Antibody Fv substitutions against phage baseplate assembly protein W

The target is phage baseplate assembly protein W from Plesiomonas shigelloides.

Target sequence: MFGMDARTGRTLRGFEQLASRLQQLFTTRQGSRYRRRAFGCHVPDYLGRNVSPDVALLIKADMFDAMADPANGITDFSPKRIELKPADAGFFVSIFGHYEGEYVEVKVHV

Starting Fv, numbered sequentially along each chain: VH: QVQLVQSGAEVKKPGASVKVSCKAFGYTFTQYRIHWVRQAPGQGLEWVGWIHPQIDVTNYAQKFQGRVTMTRDTSISTAYMELSRLRSDDTAVYYCARGDNRDGALDIWGQGTMVTVSS VL: DIQMTQSPSSVSASVGDRVTIACRASESIGNYLNWYQQRPGKAPQLLIYAASNLQSGVPSRFSGSGSGTDFTLTINSLQPEDFATYYCQQSYSDPFTFGGGTKLEIK

Backbone model:
Amino acid sequence: MFGMDARTGRTLRGFEQLASRLQQLFTTRQGSRYRRRAFGCHVPDYLGRNVSPDVALLIKADMFDAMADPANGITDFSPKRIELKPADAGFFVSIFGHYEGEYVEVKVHV
Amino acid sequence: QVQLVQSGAEVKKPGASVKVSCKAFGYTFTQYRIHWVRQAPGQGLEWVGWIHPQIDVTNYAQKFQGRVTMTRDTSISTAYMELSRLRSDDTAVYYCARGDNRDGALDIWGQGTMVTVSS
Amino acid sequence: DIQMTQSPSSVSASVGDRVTIACRASESIGNYLNWYQQRPGKAPQLLIYAASNLQSGVPSRFSGSGSGTDFTLTINSLQPEDFATYYCQQSYSDPFTFGGGTKLEIK
Repeated sequence: MFGMDARTGRTLRGFEQLASRLQQLFTTRQGSRYRRRAFGCHVPDYLGRNVSPDVALLIKADMFDAMADPANGITDFSPKRIELKPADAGFFVSIFGHYEGEYVEVKVHV
Repeated sequence: QVQLVQSGAEVKKPGASVKVSCKAFGYTFTQYRIHWVRQAPGQGLEWVGWIHPQIDVTNYAQKFQGRVTMTRDTSISTAYMELSRLRSDDTAVYYCARGDNRDGALDIWGQGTMVTVSS
Repeated sequence: DIQMTQSPSSVSASVGDRVTIACRASESIGNYLNWYQQRPGKAPQLLIYAASNLQSGVPSRFSGSGSGTDFTLTINSLQPEDFATYYCQQSYSDPFTFGGGTKLEIK
């Protein structure tokens, strides 16, 4: 991971920081963090289950909900489309949307 | 002001279909699921299903599978529920409601649409 | 499907009384339990979300408690406008399910 903490004034690649934040979000069960209990999502509840096309759509819906939830702090990205591909563990995720006025693809592994 | 406004009352014969609309105001329509809940006269509340307007994904209660279709038009911030092959026990008030992203609570409700199915 | 059982089905009480309504889930739902008030002829309105959180604009005489399978809605110092039917509802898993309702009648 090459992202830098923007709060300290260190040089940051804002897009790489977005990817890091989304990676963290989609791998964190809501309520599992001691100091940020509101942070997280329900996507980890699908890990270890067969991901049929119907289940993949439910996962996408949960991902959009998580990104829209103010408690998760994703305020600089407007997601429009999600693609899921199975992986040996979890799934590969491509999230398409607008970041600082630019249409981008953010890739994460859940 | 955040609100959901539904289409007017409908009277249908058995075997027909009904399509109820639900227009959203005052919030970003695509960011919240729209749920449909019905209430037969003198009865409790029954969940029909939801649609996620961002990605046009639906999930229906098993009882309604094959008879209900939920759609939306994001250009006019409107959700629709269509129920086919109506029968007399489909007579109910049909509500749309907004689902909260975190807890799934139905925090904003439409005024309801009475659908009467009579032979 | 998760069954939601409300009790009592009706209650008669006087203005100023404390009223408690119970809701039981057939399996653990964590804190994904919501309470609604429905006045005659009106749409339901959210009172309590996530078991114990008061919805914006709801008077502080309403409170919710519980987790897992057993939940309680309490109305302190009952007011005339509280005459309504109350529903619990789980949002833990699809299909969302409601309790059978509790009709609150004022003596």

All structures and binding changes here are a computational model's predictions, not measurements.

The first step puts tryptophan in place of heavy-chain Gln31, methionine in place of heavy-chain Gln54 and isoleucine in place of heavy-chain Asn101. Gln31 grazes target Asp65 and Ala68, Gln54 rests on target Phe64 and hydrogen-bonds to the Lys80 backbone, and Asn101 lies against target Asp65 and Asp69. Predicted affinity is lower. No reliable pose emerges, though losing polar side chains beside polar partners may contribute.

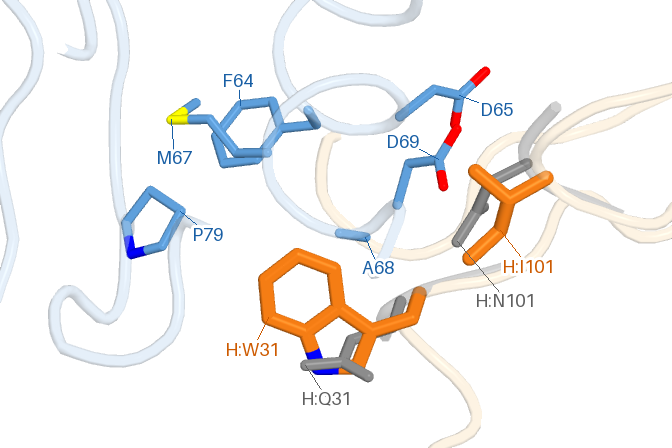
Isoleucine in place of heavy-chain Asn101 and tryptophan in place of heavy-chain Gln31 near target Asp65, Ala68 and Asp69, with old side chains gray, new ones orange and target residues blue. Here and below, any dashes link polar atoms that lie close in one sampled model; some don't hold up in repeat predictions, and the text doesn't count them.

Step two puts arginine in place of heavy-chain Asp103, which has no persistent target contact. The calculation favors it, and it becomes the baseline. Arg103 finds no lasting partner either, and heavy-chain Arg102 stops packing against target Asp69, so contacts do not explain the gain. A positive charge may simply suit this acidic surface.

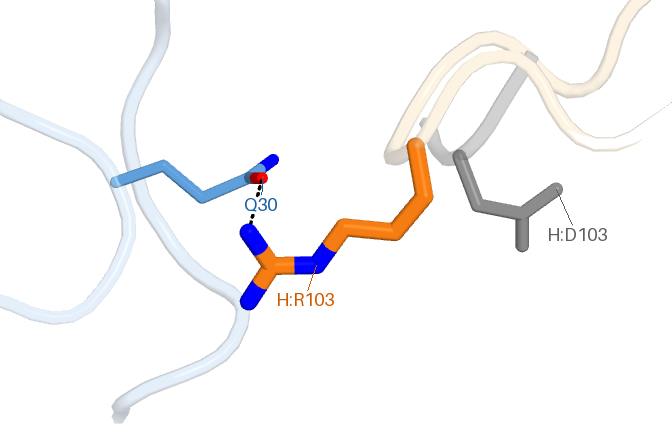
Arginine in place of heavy-chain Asp103, with target Gln30.

Step three, all in the heavy chain, tries threonine in place of Gln31, histidine in place of Arg33 and glutamine in place of Arg102. Gln31 touches target Ala68, Arg33 forms salt bridges with target Asp62 and Asp65, and Arg102 pairs with target Asp69 and hydrogen-bonds to the Ala38 backbone. The variant underperforms the baseline in silico. His33 and Gln102 hydrogen-bond to target Asp65 and Asp69 respectively, while Thr31 loses contact. Neutral bonds are probably a poor exchange for the salt bridges.

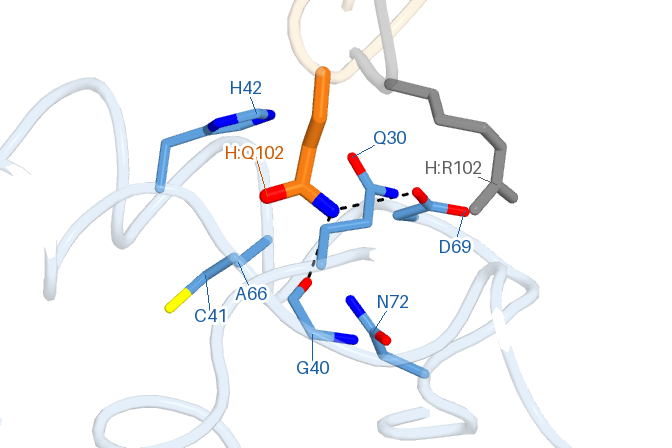
Glutamine in place of heavy-chain Arg102, with target Gly40, Ala66 and Asp69.

Step four gives the heavy chain asparagine in place of Gln31, glycine in place of Asn101 and histidine in place of Arg102. Between them, the old residues contact target Ala38, Asp65, Ala68 and Asp69. Predicted affinity is higher, and all three join the baseline. Asn31 stays on target Ala68, while Gly101 and His102 only brush target Asp65 and His42. Heavy-chain Arg103 now reaches target His42 and Asp45, so a rearranged CDR-H3 loop may offset the lost salt bridge.

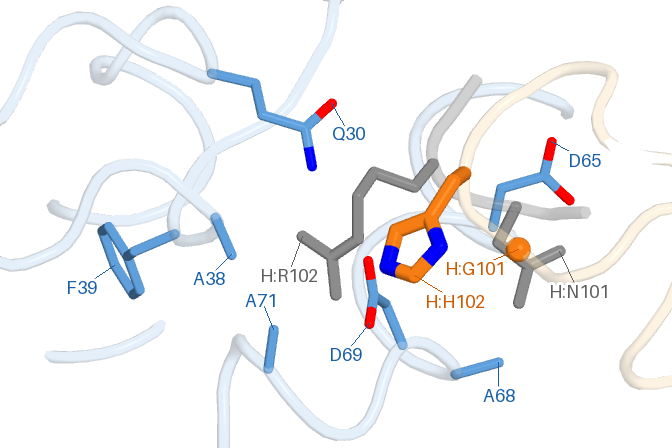
Histidine in place of heavy-chain Arg102 and glycine in place of heavy-chain Asn101, with target Ala38, Asp65 and Asp69.

Step five tries glycine in place of heavy-chain Asn31, leucine in place of heavy-chain Ile55 and arginine in place of light-chain Tyr32. Asn31 touches target Ala68, Ile55 nestles among target Lys60, Ala61 and Phe64, and Tyr32 leans on target His42. The calculation strongly disfavors the combination. Without a dependable pose, the cause remains open.

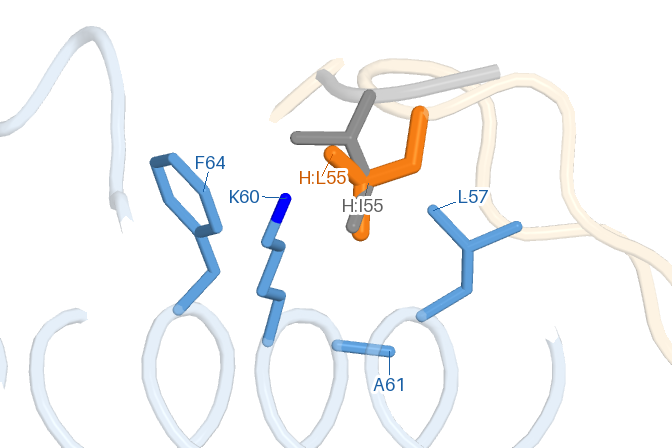
Leucine in place of heavy-chain Ile55, with target Leu57, Lys60, Ala61 and Phe64.

Step six puts proline in place of heavy-chain Arg103, glycine in place of light-chain Asp94 and tryptophan in place of light-chain Phe96. Only Arg103 consistently meets the target, hydrogen-bonding to His42 and forming a salt bridge with Asp45. Predicted affinity is far lower. The binder cannot be placed reliably, but proline cannot keep that bridge and may distort the loop.

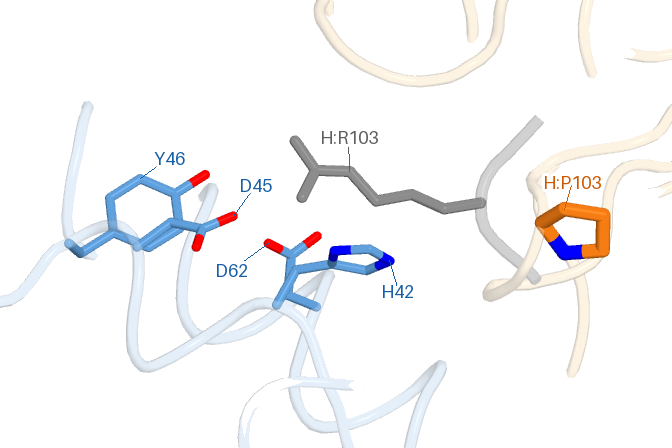
Proline in place of heavy-chain Arg103, overlaid on the earlier pose, with target His42 and Asp45.

Step seven brings glycine in place of heavy-chain Val57, serine in place of heavy-chain Arg103 and phenylalanine in place of light-chain Tyr32. Val57 covers target Leu57, Arg103 engages target His42 and Asp45, and Tyr32 also meets His42. This set underperforms in silico. Phe32 keeps the His42 contact, but Gly57 hardly reaches Leu57 and Ser103 has no regular partner. Those losses apparently outweigh new contacts from heavy-chain Ile55 and His102.

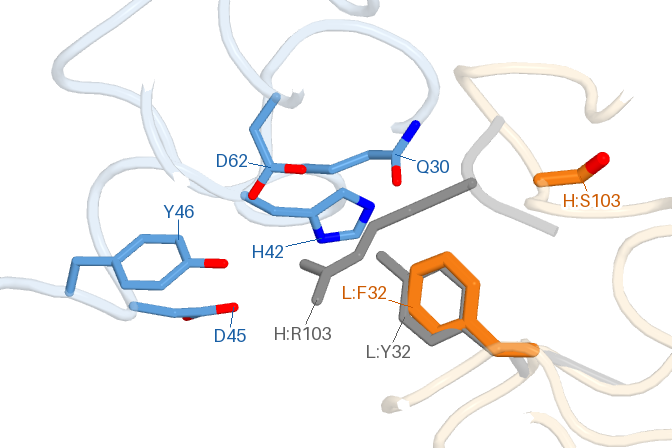
Phenylalanine in place of light-chain Tyr32 and serine in place of heavy-chain Arg103, with target His42 and Asp45.

Step eight puts glycine in place of heavy-chain Asp56, histidine in place of heavy-chain Arg103 and leucine in place of light-chain Tyr32. Asp56 has no stable contact, while the others share the patch around target His42 and Asp45. The calculation disfavors the result. None of the new residues holds onto the target. Heavy-chain His102 picks up target Gln30 and Asp69, seemingly too little to compensate.

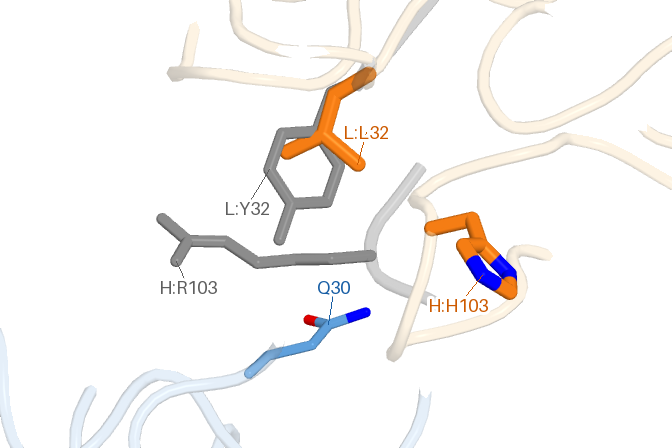
Histidine in place of heavy-chain Arg103 and leucine in place of light-chain Tyr32, with target Gln30 and the old binder overlaid on the new pose.

Step nine gives the heavy chain methionine in place of Arg33, asparagine in place of His52 and methionine in place of Val57. All face a helical stretch of the target: Arg33 pairs with its Asp62 and Asp65, His52 touches its Ala61 and hydrogen-bonds to Asp65, and Val57 meets its Leu57. Predicted affinity is much lower. No trustworthy pose results; leaving the aspartates without their partners is a plausible cause.

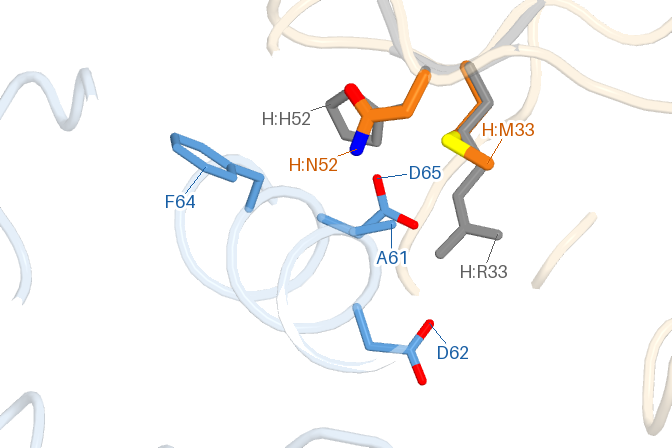
Methionine in place of heavy-chain Arg33 and asparagine in place of heavy-chain His52, overlaid on the earlier pose, with target Ala61, Asp62 and Asp65.

Step ten tries glycine in place of heavy-chain Asp56, leucine in place of light-chain Ser93 and isoleucine in place of light-chain Pro95. None of the old residues consistently touches the target. The variant outperforms in silico and becomes the baseline. The pose shifts, and Leu93 settles against target Asp45 and Tyr46, its backbone hydrogen-bonding to Tyr46. Light-chain Tyr32 and Tyr92 gain contacts with target Asp45, and heavy-chain Arg103 moves to target Gln30. Gly56 and Ile95 stay out of contact. Broader light-chain engagement probably helps, though no substitution is tested alone.

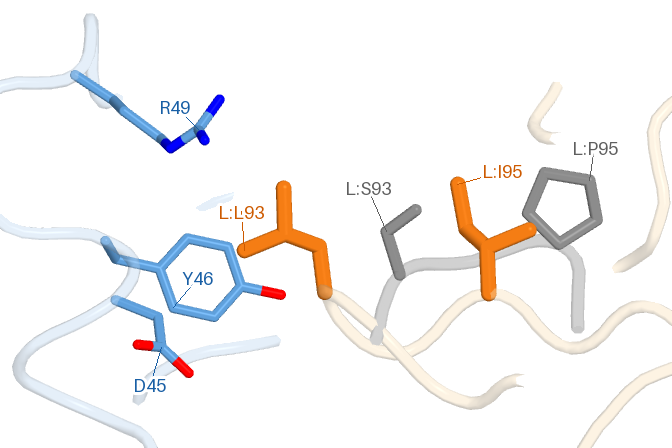
Leucine in place of light-chain Ser93 and isoleucine in place of light-chain Pro95, with target Asp45, Tyr46 and Arg49 and the old binder overlaid on the new pose.

Step eleven puts histidine in place of heavy-chain Gly101, methionine in place of light-chain Leu93 and valine in place of light-chain Asp94. Gly101 skims target His42, Leu93 lies on target Asp45 and Tyr46, and Asp94 now hydrogen-bonds to target Tyr46. Predicted affinity is lower. His101 reaches target Asp65, Ala68 and Asp69, Met93 keeps the packing, and Val94 meets target Leu58. The hydrogen bonds to Tyr46 disappear, however, which may matter more.

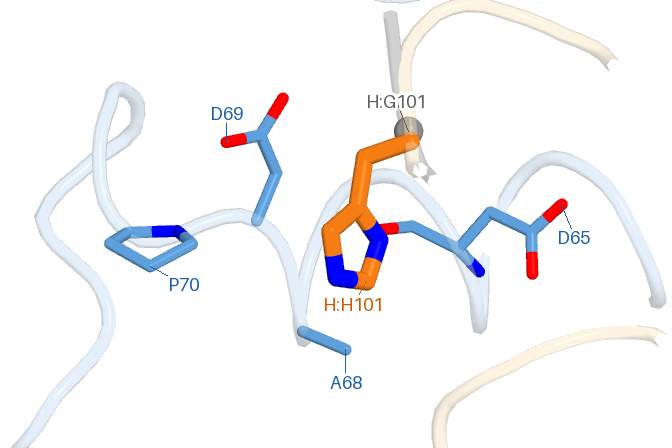
Histidine in place of heavy-chain Gly101, with target Asp65, Ala68 and Asp69.

Step twelve returns to starting residues, with arginine in place of heavy-chain His102, aspartate in place of heavy-chain Arg103 and serine in place of light-chain Leu93. His102 touches target Asp69, Arg103 target Gln30, and Leu93 target Asp45 and Tyr46. The reversion is disfavored by the calculation. Arg102 regains its salt bridge to target Asp69, but Ser93 disengages and light-chain Tyr32 loses its hydrogen bonds. The looser light chain and restored negative charge may both count against it.

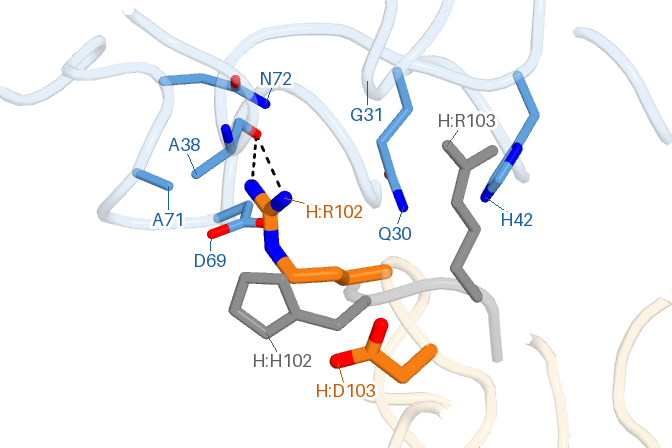
Arginine in place of heavy-chain His102 and aspartate in place of heavy-chain Arg103, with target Gln30, Ala38 and Asp69.

Step thirteen isolates valine in place of light-chain Asp94, which hydrogen-bonds to target Tyr46 while sitting near the like-charged target Asp62. It underperforms by a wide margin in silico. Val94 touches target Leu58, but the Tyr46 bond goes, as do the bond from light-chain Tyr32 to target Asp45 and some packing by heavy-chain Trp50 and Asn59. The aspartate seems to help position the wider interface. Step eleven's milder loss suggests that its other substitutions partly compensate.

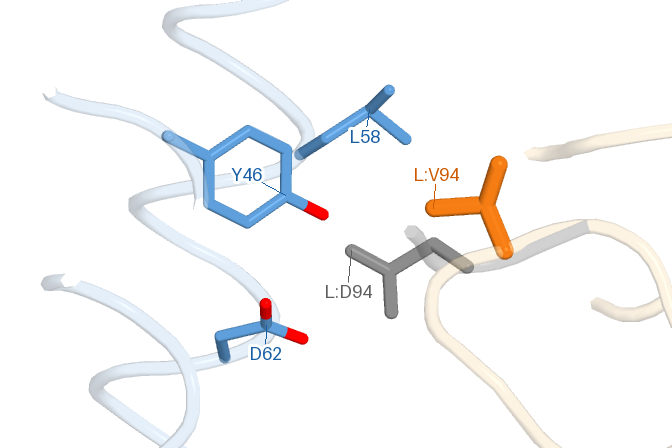
Valine in place of light-chain Asp94, with target Tyr46, Leu58 and Asp62.

Step fourteen brings asparagine in place of heavy-chain Arg103, aspartate in place of light-chain Tyr32 and serine in place of light-chain Leu93. Arg103 rests on target Gln30, Tyr32 hydrogen-bonds to target His42 and Asp45, and Leu93 covers target Asp45 and Tyr46. Predicted affinity is far lower. The replacements make glancing contact at most, and light-chain Tyr92 releases target Asp45 and Arg49. Losing bulk while adding negative charge near Asp45 likely undoes this patch.

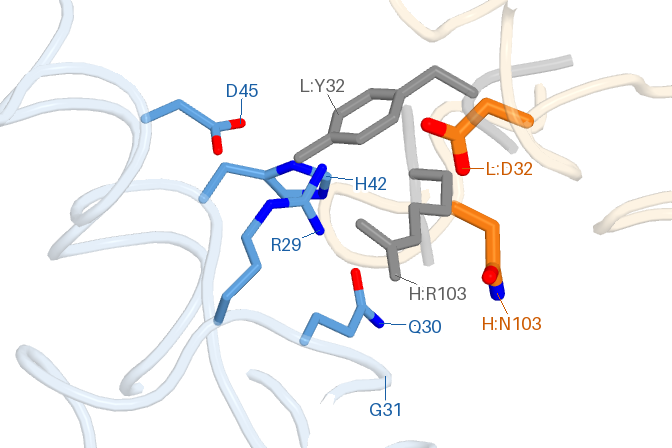
Aspartate in place of light-chain Tyr32 and asparagine in place of heavy-chain Arg103, with target Arg29, Gln30, His42 and Asp45.

Step fifteen puts phenylalanine in place of light-chain Asp94, a hydrogen-bond partner of target Tyr46. The calculation strongly disfavors it. The ring lies against target Tyr46, Val55, Leu58 and Ile59, yet cannot make that bond. Light-chain Tyr32 also loses its bond to target Asp45, and heavy-chain Arg103 leaves target Gln30. As with valine, hydrophobic contact appears unable to replace the polar network.

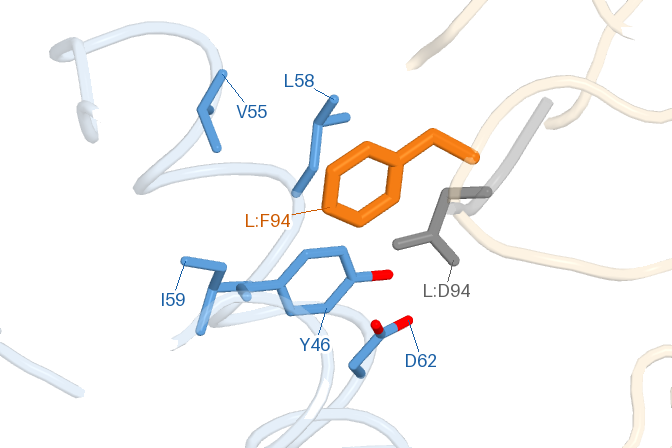
Phenylalanine in place of light-chain Asp94, with target Tyr46, Val55, Leu58 and Ile59.

Step sixteen tries tryptophan in place of heavy-chain Ile55, proline in place of light-chain Tyr32 and asparagine in place of light-chain Leu93. Ile55 fits against target Lys60, Ala61 and Phe64, while the others span target His42, Asp45 and Tyr46. Predicted affinity is much lower. The pose is too uncertain to read, though both patches may be disturbed at once.

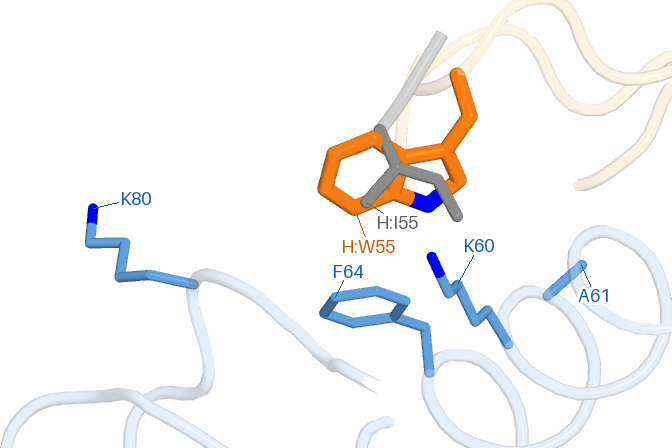
Tryptophan in place of heavy-chain Ile55, with target Lys60, Ala61, Phe64 and Lys80.

The best design is the baseline from step ten, with far higher predicted affinity than the start. It carries heavy-chain Asn31, Gly56, Gly101, His102 and Arg103, and light-chain Leu93 and Ile95.

Final sequence: VH: QVQLVQSGAEVKKPGASVKVSCKAFGYTFTNYRIHWVRQAPGQGLEWVGWIHPQIGVTNYAQKFQGRVTMTRDTSISTAYMELSRLRSDDTAVYYCARGDGHRGALDIWGQGTMVTVSS VL: DIQMTQSPSSVSASVGDRVTIACRASESIGNYLNWYQQRPGKAPQLLIYAASNLQSGVPSRFSGSGSGTDFTLTINSLQPEDFATYYCQQSYLDIFTFGGGTKLEIK

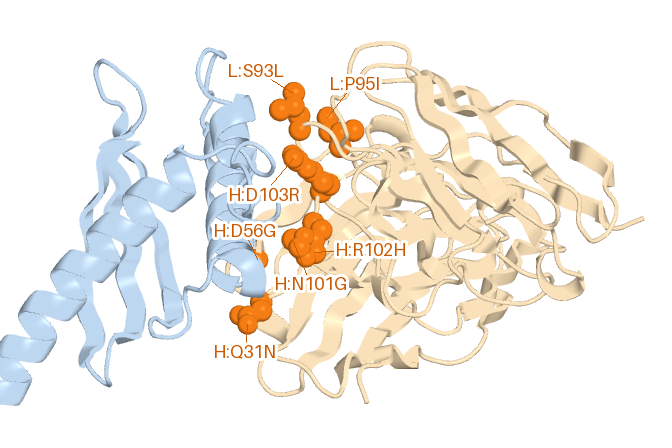
The whole final complex, with the target pale blue, the binder pale orange and side chains that differ from the start as orange spheres.

Along the target's helical stretch from Leu57 to Asp65, the predictions favor a positive heavy-chain Arg33 and a hydrogen-bonding His52 opposite the aspartates, flanked by hydrophobic heavy-chain Trp50, Ile55 and Val57. In CDR-H3 they favor arginine over aspartate at position 103. Around target His42, Asp45 and Tyr46, they favor light-chain tyrosines at 32 and 92 that both pack and hydrogen-bond, leucine at 93 and aspartate at 94. Only heavy-chain 103 and light-chain 94 are tested singly; the other preferences rest on grouped substitutions or modelled contacts.

The predictions argue against removing the charge at heavy-chain 33, stripping the ring from light-chain 32, or making light-chain 94 hydrophobic, even though its aspartate sits near a like charge.